Scientist: What is the target, and where does the binder sit?

Colleague: It is the UPF0102 protein SAMN04488035_0872, from Actinomycetes. The binder, a nanobody, is modelled against a helix near the N terminus and a neighbouring strand near the C terminus. All structures and binding effects here are inferred by computation, not observed.

Scientist: The target sequence is: MRAKDAVGQYGERTAARFLEDCGYALVARNWRGTGGELDIVALDGDEVVVVEVKTRTSTAFGHPAQAVTPRKLARLRRLAGEWLTTYEPYVASVRIDVVAVTAQRQGRAVVEHLVGVC

The starting nanobody is: EVQVVESGGGLVQPGGSLRLSCAASGFTNPFSALIWGWYRQAPGNQHERVAIIKRRGGISYPDSVKGRFTISRDNAKNTGYLQMNSLKSEDTAVYYCATMERISPGIYVYYWGQGTQVTVSS

Structure prediction before any mutation:
Amino acid sequence: MRAKDAVGQYGERTAARFLEDCGYALVARNWRGTGGELDIVALDGDEVVVVEVKTRTSTAFGHPAQAVTPRKLARLRRLAGEWLTTYEPYVASVRIDVVAVTAQRQGRAVVEHLVGVC
Amino acid sequence: EVQVVESGGGLVQPGGSLRLSCAASGFTNPFSALIWGWYRQAPGNQHERVAIIKRRGGISYPDSVKGRFTISRDNAKNTGYLQMNSLKSEDTAVYYCATMERISPGIYVYYWGQGTQVTVSS
Repeated sequence: MRAKDAVGQYGERTAARFLEDCGYALVARNWRGTGGELDIVALDGDEVVVVEVKTRTSTAFGHPAQAVTPRKLARLRRLAGEWLTTYEPYVASVRIDVVAVTAQRQGRAVVEHLVGVC
Repeated sequence: EVQVVESGGGLVQPGGSLRLSCAASGFTNPFSALIWGWYRQAPGNQHERVAIIKRRGGISYPDSVKGRFTISRDNAKNTGYLQMNSLKSEDTAVYYCATMERISPGIYVYYWGQGTQVTVSS
């Protein structure tokens, strides 16, 4: 198993824990749609939140201001639409968030949450 | 430096009980202001959260442990606890205490310890 795959799994688990700890209800993880997947789908009250997880192993303090590229954002919007069509939830709105996880050292991680990047 | 140390694990028979402790030190915020909880990892790799005290004080358990496990804390001692009753073999895992401190808007730091082994076997 490559170290990159293990780091990505760590980042997604940490992001999921973070969102639950903040009071979000997680409704999907690694949801596969047509031509891609959504890392996390969560509810913040009556709002659907699609969360893209970025994971870094650098010692530099992570900054999700390097938000998803326009191409990635378009894909996330298309996949979010597919999720909504599949499950038809009763929701007021949809947004896209980024959670950036930086693993610093054993027993410590930094989480940055950028709300509403679209 | 912030430290989180788990203790209280051991070998116990099915139906038995254990109490885990999570000692926290070095935080700049009071322990009462932290989000924290317990999670476990069994051989086979999935981490599962088993108890949490959320920022607003709400407590949550997954169905797999609800009714059997109780999370609590002693803010004066900077110590959290997990009381585990009616233990089953599927509860065998390394148990980790994890805490979260908000250091600025949108920026949080998680800390966790080395874990404590719980083994449920006859």

Numbering runs sequentially along each chain, not by an antibody scheme. What does M100L in CDR3 do?

Colleague: It is predicted to boost binding. Methionine and leucine both rest against F18 on the target helix, so the branched, less flexible leucine may simply fit that ring better. L100 enters the working design, the best so far and the basis for comparison at each step.

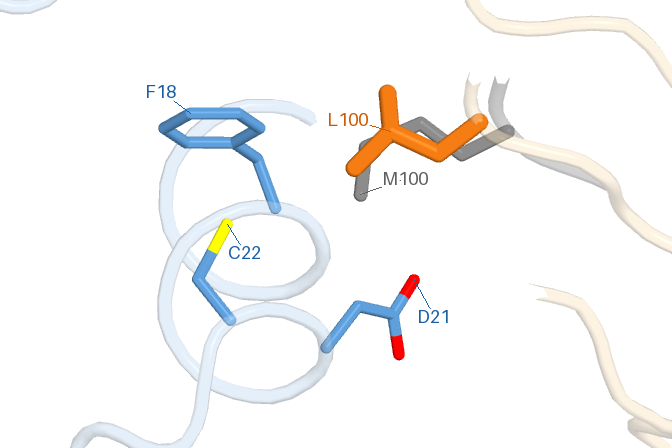
M100L beside target F18, D21 and C22, with the old side chain gray, the new one orange and target residues blue. In every panel, a dashed line is a polar contact in that particular model; the text follows the consensus of the predictions, so the two can differ.

Scientist: What about I35S in CDR1 together with R55L in CDR2?

Colleague: Predicted binding is stronger. I35 lies against target D21, which the smaller serine only grazes. R55 has no lasting partner, whereas L55 meets target C22 and forms a backbone hydrogen bond with D21. Binder K54 also settles against D21. CDR2 may fit the helix end more closely, but neither substitution can take the credit alone. Both are kept.

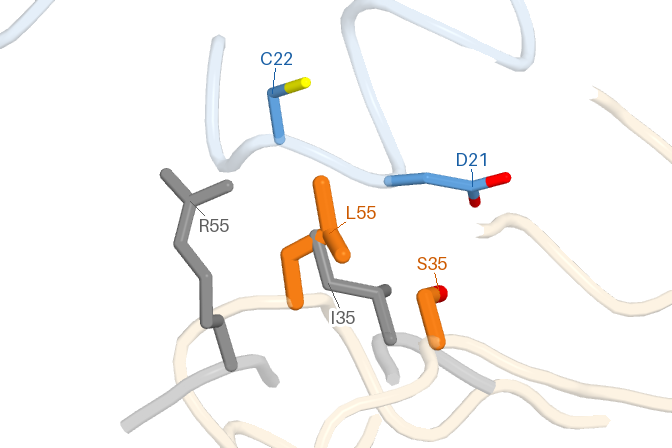
R55L and I35S near target D21 and C22.

Scientist: How does I107V in CDR3 fare?

Colleague: Predicted binding is about the same. Isoleucine and valine both merely brush target V110, V111 and E112, so the missing methyl group probably has little to do. I107 stays.

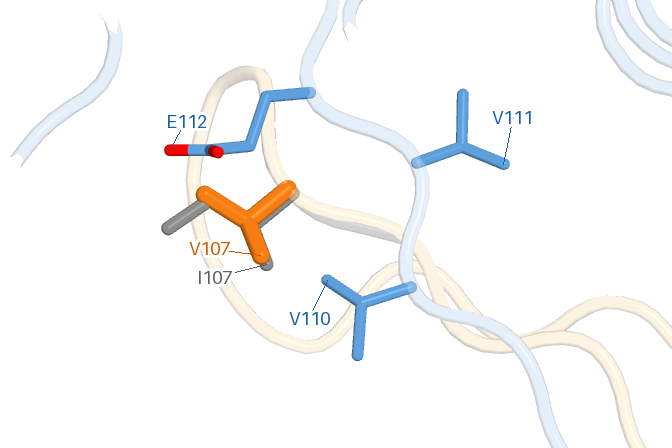
I107V alongside target V110, V111 and E112.

Scientist: And R56K in CDR2 with Y110G in CDR3?

Colleague: That pair underperforms in silico. Binder Y110 nestles against target T14, F18 and V111, and hydrogen-bonds to D21 and the F18 backbone. Glycine retains only the backbone bond to target A109. Binder R49 also loses its salt bridge to D21, though some packing appears elsewhere. R56K gives up just a faint touch on target C22, so the missing tyrosine is the likelier cause, although this step does not isolate it. Neither is kept.

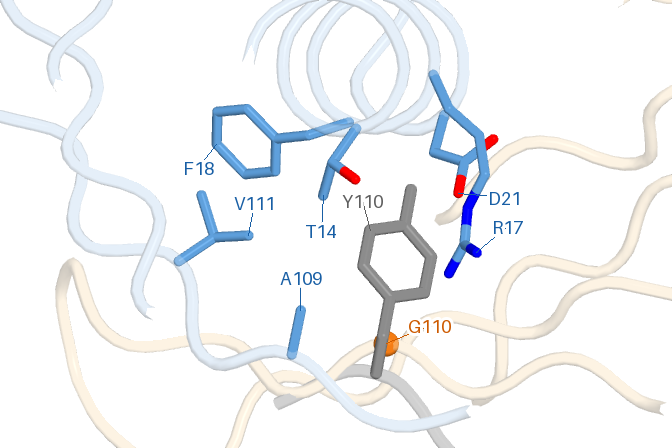
Y110G among target T14, F18, D21, A109 and V111.

Scientist: What if I107V comes with V109T, also in CDR3?

Colleague: The variant is predicted to bind worse and is dropped. V107 meets target E112, but where binder V109 presses on target F61 and R108, threonine only skims R108 and A109. Binder Y110 also loses its contact with target T14 and its bond to the F18 backbone. Since I107V alone changes little, the more polar threonine is probably responsible.

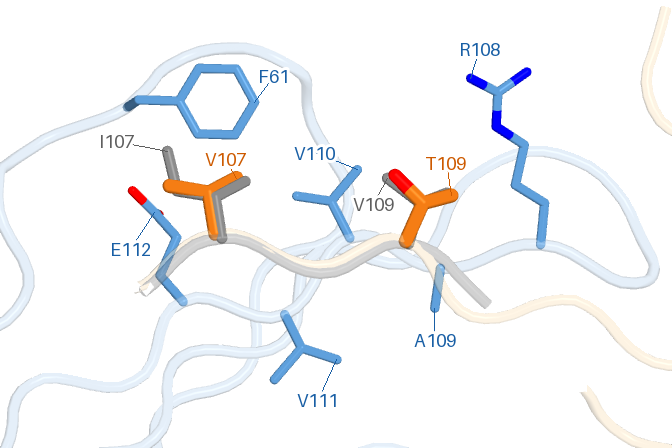
V109T and I107V with target F61 and R108 through E112.

Scientist: Staying in CDR3, what does Y108F do?

Colleague: It performs comparably in silico. Either ring lies against target F18, and the backbone bond to target V111 persists, suggesting that the hydroxyl is dispensable. The working design keeps Y108.

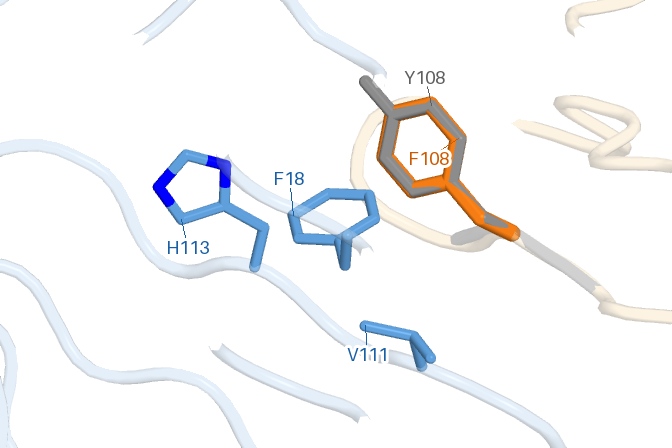
Y108F near target F18, V111 and H113.

Scientist: And Y108M?

Colleague: Predicted binding is weaker, so tyrosine stays. Methionine preserves the contacts with target F18 and V111, and binder Y111 even gains a hydrogen bond to target R108. The contacts do not explain the decline, though a flat ring may suit F18 better than a flexible chain.

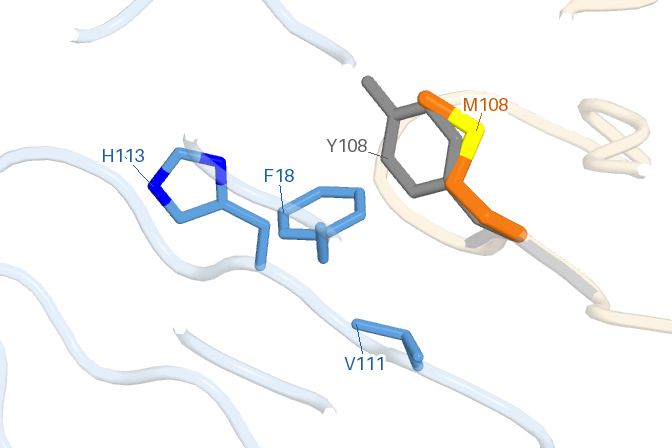
Y108M near target F18, V111 and H113.

Scientist: What happens with L55I and Y110F together?

Colleague: By the model, that variant is far less likely to bind. It has no reliable placement on the target, so its contacts are unknown. Phenylalanine lacks the hydroxyl that Y110 offers target D21, while isoleucine branches close to the backbone that L55 uses to bond with the same residue. Either could matter, and both are discarded.

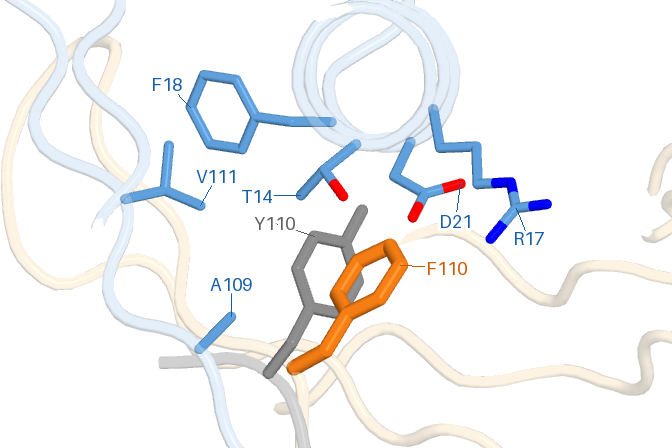
Y110F, laid onto the earlier design's pose, with target T14, F18, D21 and V111.

Scientist: How about I103V in CDR3?

Colleague: The prediction hardly moves. I103 touches target F61, while valine has no persistent partner, and binder I107 gains contact with target E112. That touch on F61 seems to contribute little. I103 remains.

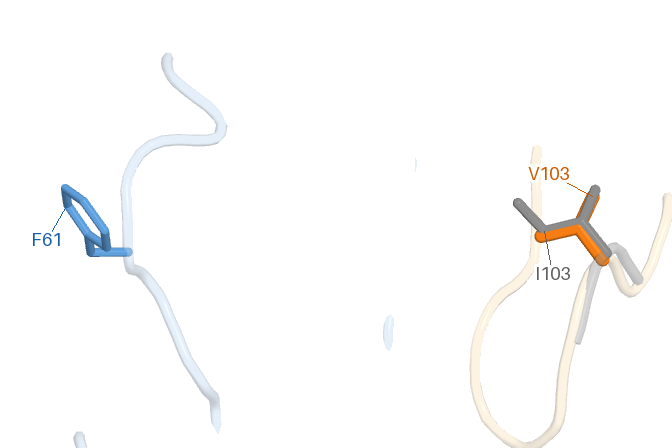
I103V beside target F61.

Scientist: What does Y110Q do?

Colleague: It is predicted to diminish binding. Glutamine keeps the backbone bond to target A109 and leans on R17, but loses tyrosine's packing with T14, F18 and V111 and its side-chain hydrogen bonds. The salt bridge from binder R49 to target D21 goes too. Polarity alone apparently cannot replace the tyrosine, which stays.

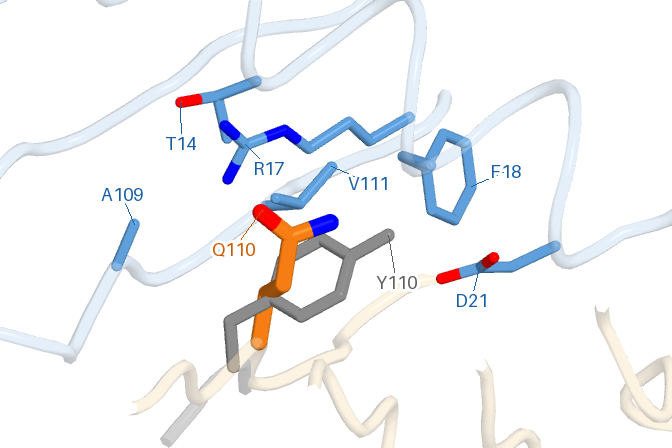
Y110Q among target T14, R17, F18, D21 and A109.

Scientist: And I107L combined with Y108R?

Colleague: The pair underperforms badly in silico and is set aside. No dependable complex emerges. Putting a charge where the binder's ring meets target F18 is a plausible cause, but leucine's share, at the lightly engaged position 107, cannot be separated.

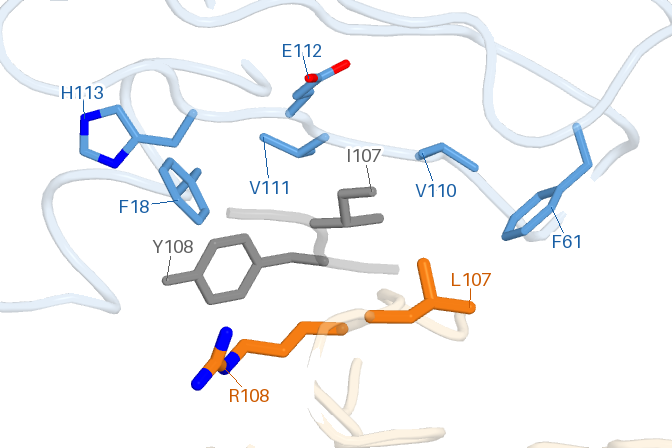
Y108R and I107L, laid onto the earlier design's pose, with target F18, V111 and E112.

Scientist: How does Y110H compare?

Colleague: Predicted binding is far weaker, with no trustworthy arrangement to inspect. Histidine is aromatic but shorter and more polar, and probably cannot both cover target F18 and reach D21 as tyrosine does. Why it fares worse than glutamine is unclear. Y110 is retained.

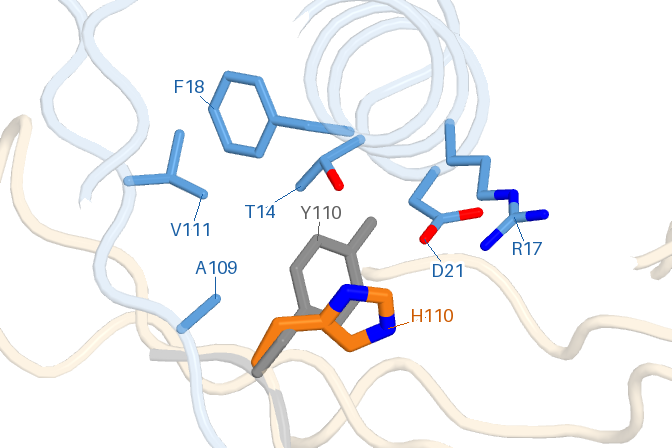
Y110H, laid onto the earlier design's pose, with target T14, F18, D21 and V111.

Scientist: What about W36L in CDR1?

Colleague: It outperforms the working design in silico and is carried forward. Neither tryptophan nor leucine stays in touch with the target, so contacts offer no explanation. An indirect effect on the nanobody's own packing or loop shape is possible.

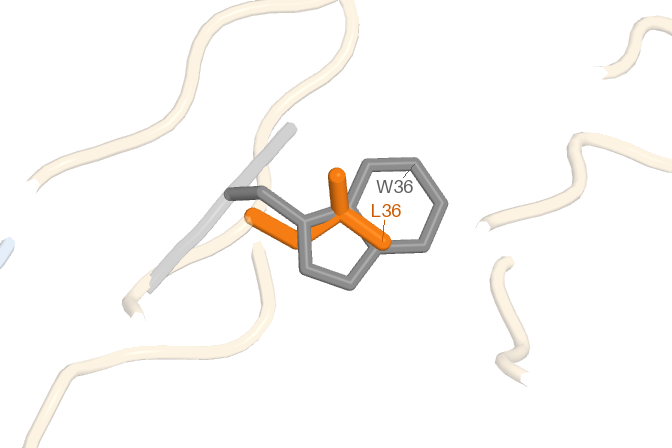
W36L, with no target residue close enough to be drawn.

Scientist: Back in CDR3, what does I107Y do?

Colleague: It leaves predicted binding essentially level. In the current working design, I107 rests on target E112. Tyrosine reaches target V110 as well, but the extra surface brings no evident benefit, and it is not adopted.

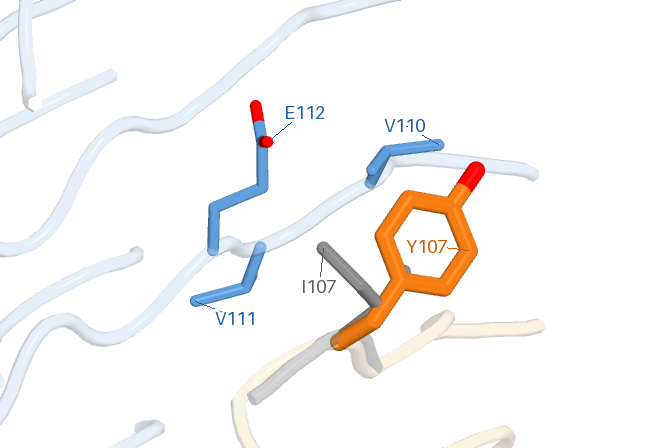
I107Y alongside target V110, V111 and E112.

Scientist: And I107R?

Colleague: By the model, it is about as likely to bind. Arginine replaces the packing against target E112 with a salt bridge, whose attraction may be offset by the cost of shedding water and ordering a long side chain. I107 stays.

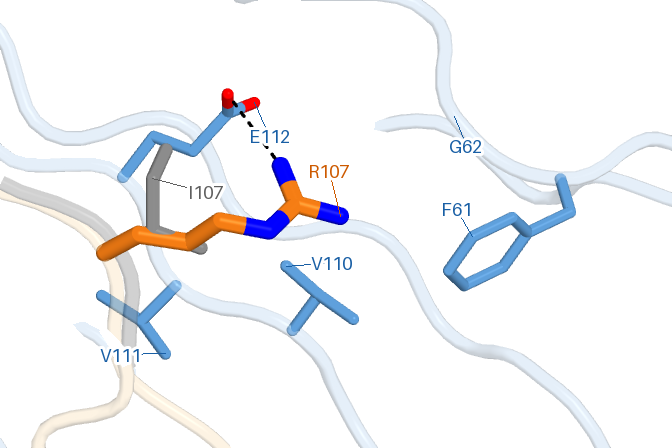
I107R with target F61, V110, V111 and E112.

Scientist: What comes of R56D in CDR2 plus R102S in CDR3?

Colleague: There is no appreciable change in silico. Neither position holds on to the target before or after, which may be why such a shift in charge is tolerated. Both arginines remain.

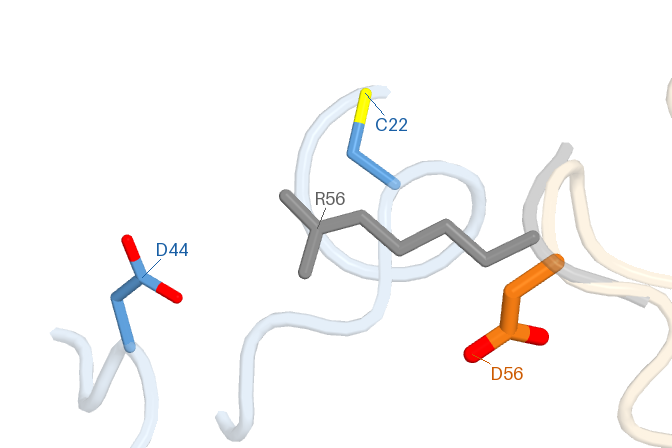
R56D with target C22 and D44.

Scientist: How does L100R fare?

Colleague: It is predicted to bind far worse, and the model cannot place it with confidence. Leucine supplies a nonpolar partner for target F18, whereas arginine would probably bury a charge there. L100 is kept.

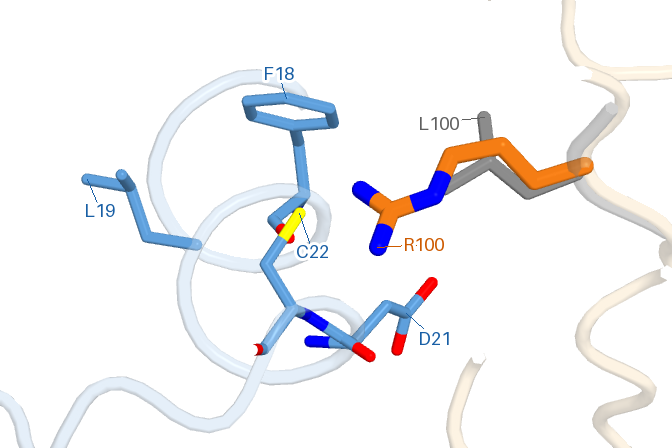
L100R, laid onto the earlier design's pose, with target F18, L19, D21 and C22.

Scientist: What about G106H in CDR3?

Colleague: Predicted binding is much the same. Histidine preserves glycine's backbone bond with target H113, adds another hydrogen bond to that backbone and touches target L114. The shared main-chain pairing may matter more than these additions. G106 stays.

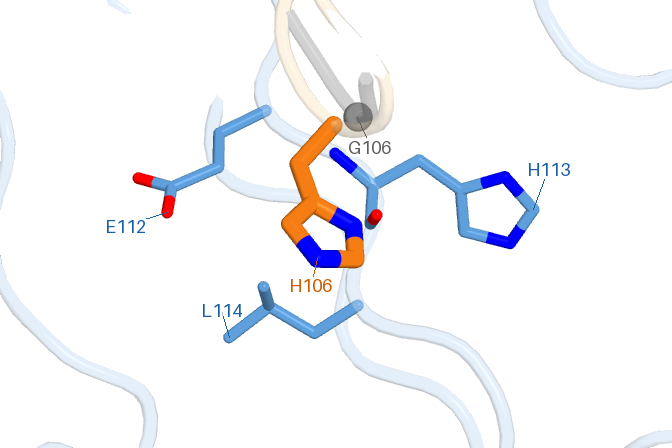
G106H beside target E112, H113 and L114.

Scientist: And L100K with Y110W?

Colleague: Together they are predicted to diminish binding sharply, leaving no credible bound structure. Both original residues meet target F18. Lysine would bring a charge to that patch, and tryptophan adds bulk while lacking tyrosine's hydroxyl. This step cannot apportion the loss, and neither is kept.

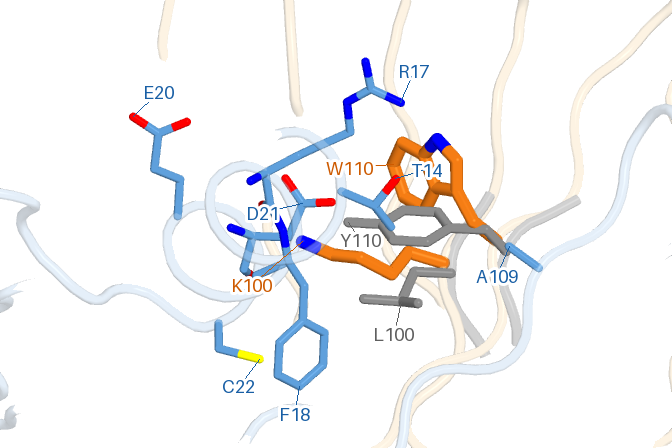
Y110W and L100K, laid onto the earlier design's pose, with target T14, R17, F18 and D21.

Scientist: Which design ranks highest overall?

Colleague: The one carrying I35S, W36L, R55L and M100L. It is predicted to bind far better than the start, with a confidently modelled interface.

Its sequence is: EVQVVESGGGLVQPGGSLRLSCAASGFTNPFSALSLGWYRQAPGNQHERVAIIKLRGGISYPDSVKGRFTISRDNAKNTGYLQMNSLKSEDTAVYYCATLERISPGIYVYYWGQGTQVTVSS

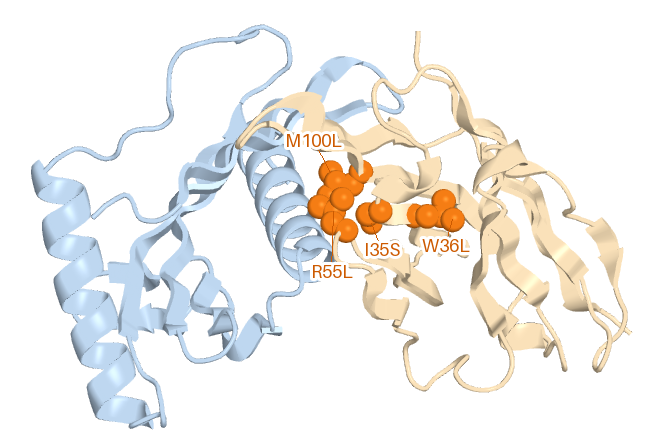
The whole final complex, with the target pale blue, the binder pale orange and side chains that differ from the start as orange spheres.

Scientist: So what does this target want from a binder?

Colleague: The predictions favor a binder that pairs with the target strand while covering the helix. Binder G106, Y108, Y110 and W112 form backbone hydrogen bonds with target H113, V111, A109 and G107, respectively.

Around target F18, they favor leucine at binder position 100, an aromatic ring at 108 and, above all, tyrosine at 110, which combines ring packing with hydrogen bonding. Nonpolar valine appears preferable to threonine at 109, against target R108.

Along the helix, framework Y39 rests on target R17, and framework R49 forms salt bridges with E20 and D21. Binder I52, K54 and L55 also gather around D21. Serine at 35 and leucine at 55 are favored as a pair, and leucine at 36 without any direct contact.

Binder positions 56, 102, 103, 106 and 107 tolerate some variation, but added contacts at 106 and 107 bring no predicted gain. The predictions argue against placing positive charge beside target F18, removing the ring at binder position 108, or replacing Y110, even with another aromatic residue.